Substitutions in a minibinder against an integrase catalytic domain-containing protein

The target was an integrase catalytic domain-containing protein from Gammaproteobacteria.

Target sequence: MSPNRLQRQFNPDAPDERWVTDITYIRTHEGWLYLAVVVDLFSRKIIGWSMQSRMTKDIVLNALLMAVWRRNPQKQVLVHSDQGSQYTSHEWQSFLKSHGLEGSMSRRGNCHDNAVAESFFQLLQRERIKKKIYGTREEARSDIFDYIEMFYNSKRRHGSSDQMSPTEYENQYYQRLVSV

Starting binder sequence: MTRVERLEKDVREMRETISNAQSLIKEKRAAGDPSDAEKIALLEEVLKDSKADLVRLEAKLAEAKAEEAQ

Computed backbone of the complex, before any changes:
């Protein structure tokens, strides 16, 4: 089975059509740090994130807010989450609607959409977190910020994106629009 | 914020963390996907640590409330 063919079958044709959000957990000597991310399914770019010392409803809301501010999408965006029922409250649904987002959830999770976020978390673990010992949450925050913004988005090349970084892949898309 | 107010917030957020971790574990176990085993184990560790932290936070809150009453 070819992972590239499966990913291509479910990949959107443009940025800001489908986003996925998920949470991972990072141990530090001070305790747990929670990272929520928002991933654009076209480019695999991390377009929003939030790191907090507690796993509350705010962590994903803040990541989504960052994504909305950065992307300013002009059309409705489908947002996938396999989070538990505590993240499907009326407040959560009202937030999505007020920002031009539509929720797409599976009570049992959708493995192809969710797999994109899990792949990012596996890369983060393998390439950065497992090589470090974090004394404090602030240490981890700084290192994870650096990984996302200074390496993964701008420099880390992906075979699924023709050996381009997420940012380069999106730039190529927008350059094609202007030249046509 | 006063010390009591900060501790009340900490306790509330820790309880929410515990509830969310419990809910995620339950949902992933119900889904029965073997690939979730590592994530479930990690969430169990989060849950264990968070419950211990809650006990400590509740004791600190009780202490802070007693000091405020003096």
């Amino acid at each position: 089975m070819s992972p590239n063919r499966l990913q291509r079958q479910f990949n959107p044709d443009a940025p800001d059509e489908r986003w996925v959000t998920d949470i991972t957990y990072i141990r530090t000597h001070e305790g747990w740090l929670y990272l929520a991310v928002v991933v654009d399914l076209f480019s695999r770019k991390i377009i929003g994130w939030s790191m907090q010392s507690r796993m509350t409803k705010d962590i994903v809301l803040n990541a989504l807010l960052m994504a909305v501010w950065r992307r300013n999408p002009q059309k409705q965006v489908l947002v996938h989450s396999d989070q538990g029922s505590q993240y499907t409250s009326h407040e959560w649904q009202s937030f999505l609607k007020s920002h031009g987002l539509e929720g797409s959830m599976s009570r049992r999770g959708n493995c192809h959409d969710n797999a994109v976020a899990e792949s990012f978390f596996q890369l983060l673990q393998r390439e950065r977190i497992k090589k470090k010992i974090y004394g404090t949450r602030e240490e981890a925050r700084s290192d994870i910020f650096d990984y996302i913004e200074m390496f993964y988005n701008s420099k880390r090349r992906h075979g699924s994106s023709d050996q381009m970084s997420p940012t380069e892949y999106e730039n190529q898309y927008y350059q094609r629009l202007v030249s046509v | 914020m006063t010390r009591v107010e900060r501790l009340e917030k900490d306790v509330r957020e820790m309880r929410e963390t515990i509830s969310n971790a419990q809910s995620l574990i339950k949902e992933k176990r119900a889904a029965g996907d073997p690939s979730d085993a590592e994530k479930i184990a990690l969430l169990e560790e989060v849950l264990k640590d968070s419950k211990a932290d809650l006990v400590r936070l509740e004791a600190k809150l009780a202490e802070a409330k007693a000091e405020e009453a003096q």

All structures, and all gains and losses in binding, were computational estimates rather than measurements.

1. The first mutant combined K39→R and E45→N, which greatly worsened predicted binding relative to the starting design, the initial reference. Binder K39 had formed salt bridges with target D22 and E118 and rested against Y25, while binder E45 had paired with target R27. The mutant could not be placed reliably on the target. Arginine kept the charge at 39 and asparagine removed it at 45, but their effects could not be separated.

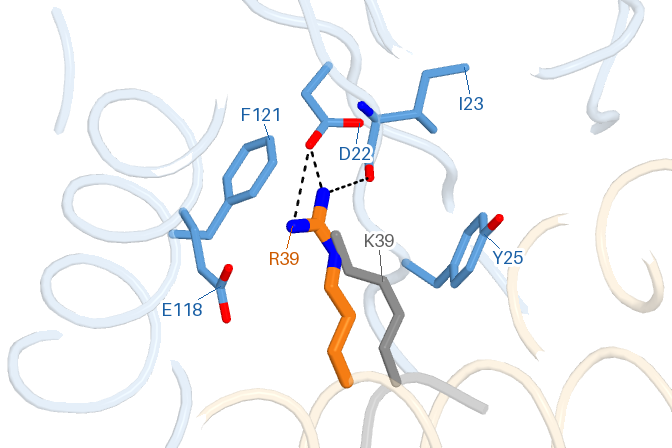
K39→R near target D22, Y25 and E118, with the old side chain gray, the new one orange and target residues blue. In every panel, a dashed line is a polar contact in that particular model; a bond that most other predictions lack is treated as absent in the text.

2. M14→T with S35→R was predicted to enhance affinity, and this mutant became the reference. Where methionine had lain against target R54, threonine made a hydrogen bond to it. Binder D10 and E13 also gained contacts with that arginine, although binder K39 lost its bridge to target D22. Position 35 had no lasting contact before or after, so a polar network around target R54 was the likelier explanation.

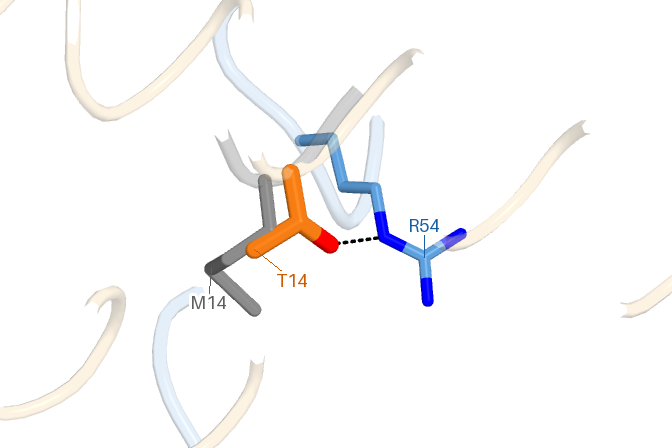
M14→T beside target R54.

3. Incorporating D10→Q and T17→Y sharply reduced predicted affinity. Binder D10 had formed a salt bridge with target R54, and binder T17 had sat against target M55, hydrogen-bonded to its backbone. No dependable complex emerged. Glutamine lacked the charge, and tyrosine was probably too large for a site so near the target's main chain.

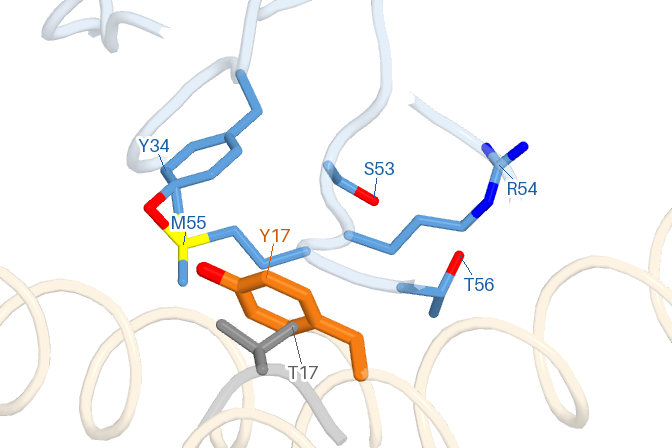
T17→Y with target Y34, R54, M55 and T56.

4. For N20→I with V46→I, the computed verdict was a more stable complex, and both were carried forward. Binder residue 20 gave up a hydrogen bond to the target M55 backbone and contact with Q86 to pack against M55 and T56. Binder I46 kept target W32 and Y34 and also reached Y25. Added nonpolar contact seemed to outweigh the losses, which included the bridge from binder D49 to target R27.

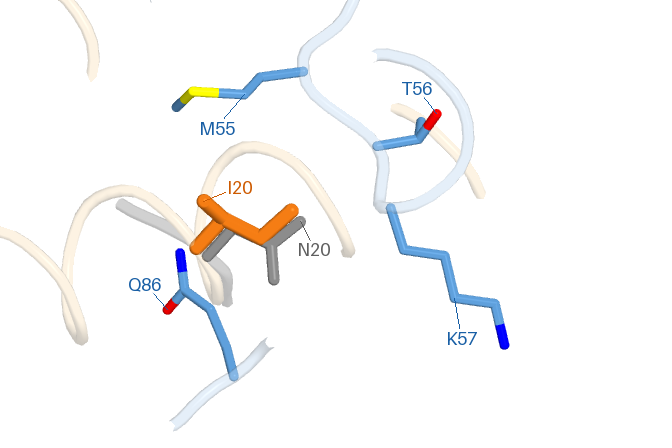
N20→I among target M55, T56, K57 and Q86.

5. D10→W and E45→F in the binder strongly disfavored modelled binding. The two acids had paired with target R54 and R27, respectively, and the mutant had no well-defined bound position. Aromatic rings can stack on arginine, but here they apparently could not stand in for both salt bridges.

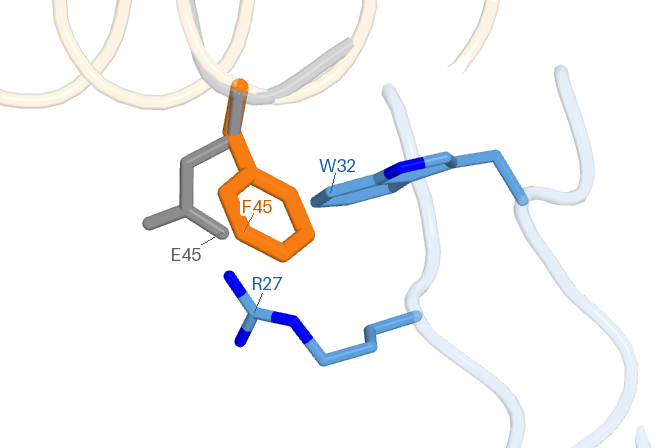
E45→F, overlaid on the reference pose, near target R27 and W32.

6. Next came D10→Q with I46→F, which made predicted binding much worse. The charge facing target R54 was removed again, and a rigid ring replaced the isoleucine nestled against target Y25, W32 and Y34. Lost attraction, crowding or both could have been responsible, but the modelled complex was too uncertain to tell.

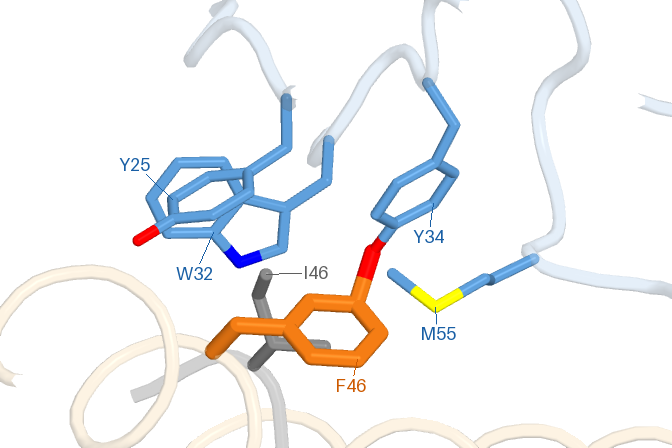
I46→F with target Y25, W32, Y34 and M55.

7. E13→Y with E45→R was computed to be strongly affinity-reducing. Binder E13 had touched target T56 and formed a salt bridge with R54, and binder E45 had paired with target R27. No reliable arrangement was found for the mutant. It lacked both acids, and its new arginine may have repelled target R27.

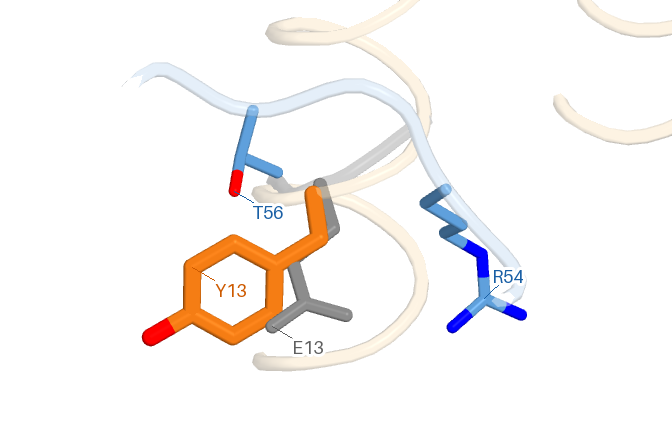
E13→Y, overlaid on the reference pose, near target R54 and T56.

8. Introducing L42→Q and D53→E boosted predicted affinity and gave a new reference. Binder residue 42 shifted its contact from target W32 to Y25, while residue 53 had no consistent partner in either form. Binder K39 recovered its bridge to target D22, though packing on target M55 and Q83 diminished. These mixed changes did not clearly explain the gain.

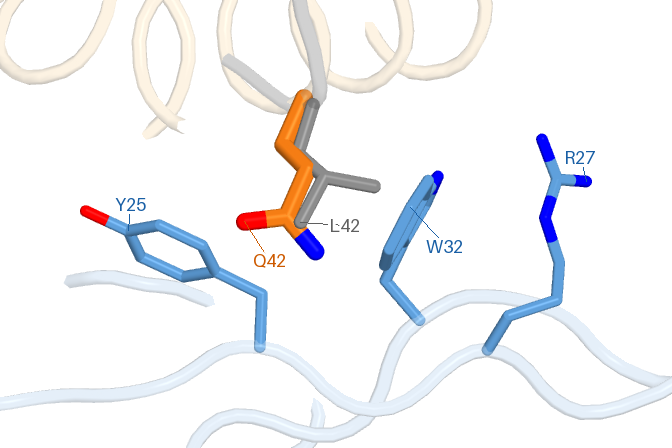
L42→Q beside target Y25, R27 and W32.

9. For I20→L with L43→A, the prediction was a far less stable complex. Binder L20 retained target M55 and T56 and added Q86, whereas binder A43 no longer reached target Y25 as leucine had. Binder D49 also stopped packing against target W32. The contacts pointed to the shortened side chain at 43, although it was never tested alone.

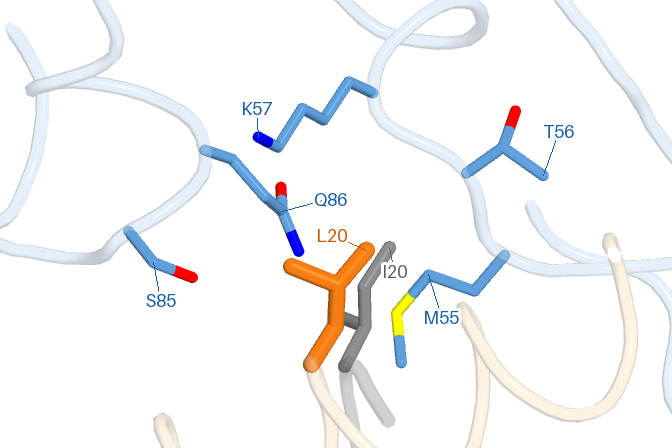
I20→L near target M55, T56 and Q86.

10. T17→M and D49→V at the interface weighed heavily against predicted binding. In the reference, binder T17 made two hydrogen bonds to the target M55 backbone, and binder D49 engaged target R27 by charge and W32 by a hydrogen bond and packing. The mutant's placement was unresolved, perhaps because neither nonpolar side chain could take over the polar bonds.

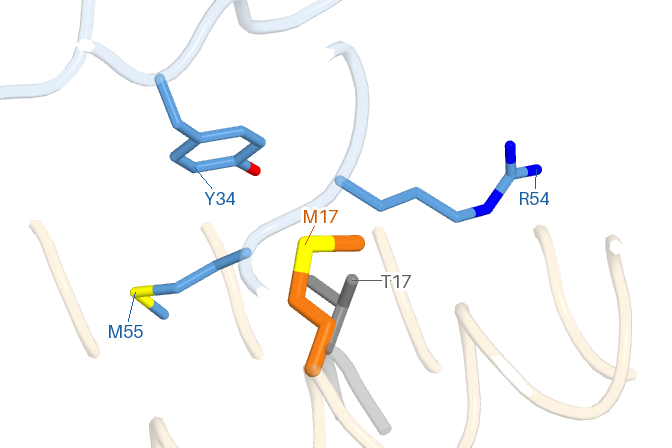
T17→M with target Y34, R54 and M55.

11. This mutant carried E13→I and K39→H, which greatly weakened computed binding. Binder E13 had paired with target R54, and binder K39 with target D22 and E118. No trustworthy bound structure resulted. Isoleucine has no charge and histidine is shorter than lysine and mostly neutral, so both electrostatic links were probably compromised.

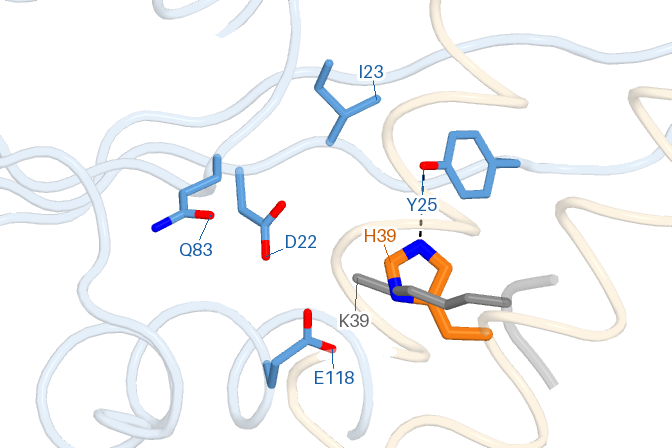
K39→H near target D22, Y25, Q83 and E118.

12. S23→I with R56→Q was estimated to enhance affinity, and both entered the reference. Serine had only grazed target S85, isoleucine only grazed S85 and Q86, and binder residue 56 made no regular contact either way. The benefit may have been indirect: binder L24 regained target M55, and binder E53 formed a salt bridge with target R54.

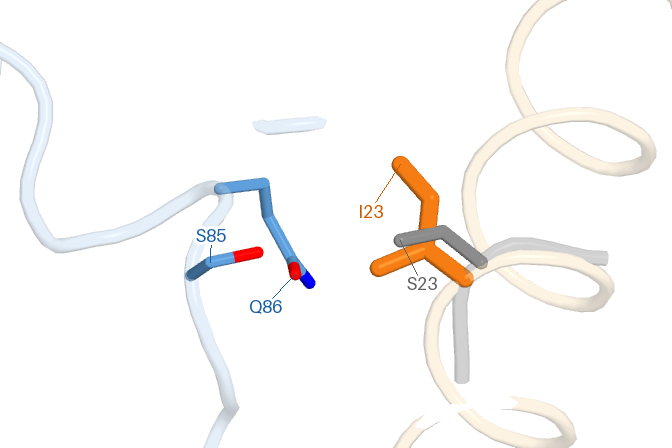
S23→I beside target S85 and Q86.

13. Incorporating E27→D and I46→H cut predicted affinity severely. The shorter binder D27 kept one hydrogen bond to target S85 but lost the bond to its backbone and the contact with G84. Binder H46 still met target Y25, W32 and Y34, and binder K28 gained a bridge to target D82. Reduced reach at 27, or the cost of burying a polar ring at 46, plausibly outweighed that gain.

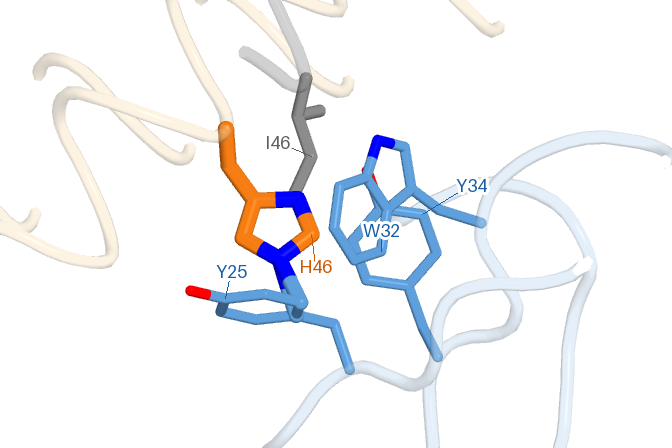
I46→H among target Y25, W32 and Y34.

14. With D10→Y and I46→M, the computed effect on binding was strongly destabilizing. Tyrosine still lay against target R54 but made no salt bridge, while methionine touched the same aromatic residues as isoleucine. Binder Q42 gained contacts, but binder L24 lost target M55 and binder K39 lost target D22. Keeping the same neighbors apparently did not make up for altered charge or shape.

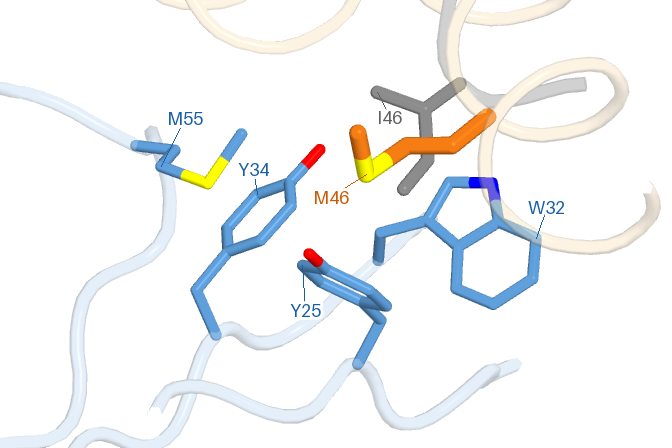
I46→M with target Y25, W32, Y34 and M55.

15. D10→W and E27→N on the binding face strongly disfavored predicted binding. Tryptophan preserved contact with target R54 without the charge pairing. Binder residue 27 lost its hydrogen bonds to target S85 and merely brushed Q83 and G84. Either loss could have accounted for the decline.

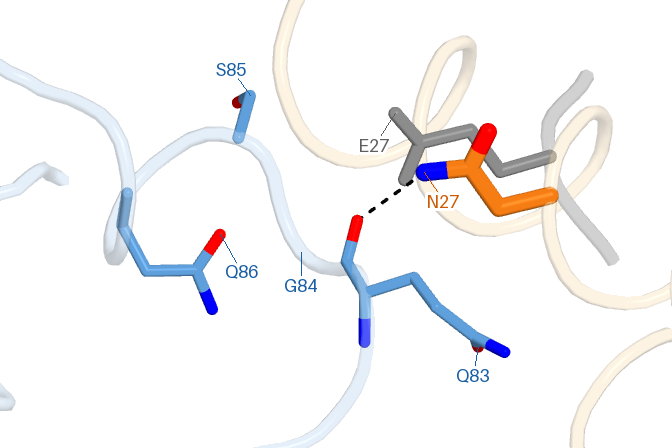
E27→N near target Q83, G84, S85 and Q86.

Mutant 12 was the best design overall, with far better predicted binding than the start and a confidently modelled interface. It carried M14→T, N20→I, S23→I, S35→R, L42→Q, V46→I, D53→E and R56→Q.

Final sequence: MTRVERLEKDVRETRETISIAQILIKEKRAAGDPRDAEKIAQLEEILKDSKAELVQLEAKLAEAKAEEAQ

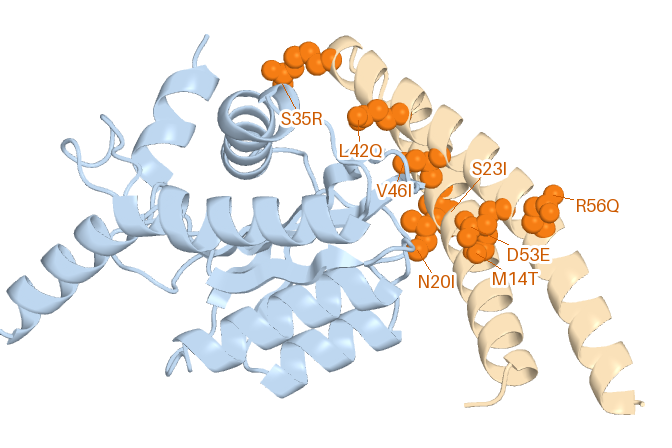
The final complex, with the target pale blue, the binder pale orange and side chains that differ from the start as orange spheres.

Because substitutions came in pairs, preferences at single positions remained inferences. On the binder's first helix, the predictions favored acids at 10 and 13 and threonine at 14 around target R54. They also favored a small hydrogen-bonding threonine at 17 and aliphatic side chains at 20 and 24 against target M55, with glutamate at 27 to reach target S85.

On the second helix, they favored lysine at 39 for target D22 and E118, and acids at 45, 49 and 53 for target R27, W32 and R54, respectively. Binder Q42, L43 and I46 suited the target's aromatic patch of Y25, W32 and Y34. The predictions went against designs that removed the acids facing the arginines, replaced binder K39, enlarged residue 17, shortened residue 27 or 43, or put a ring or methionine at 46.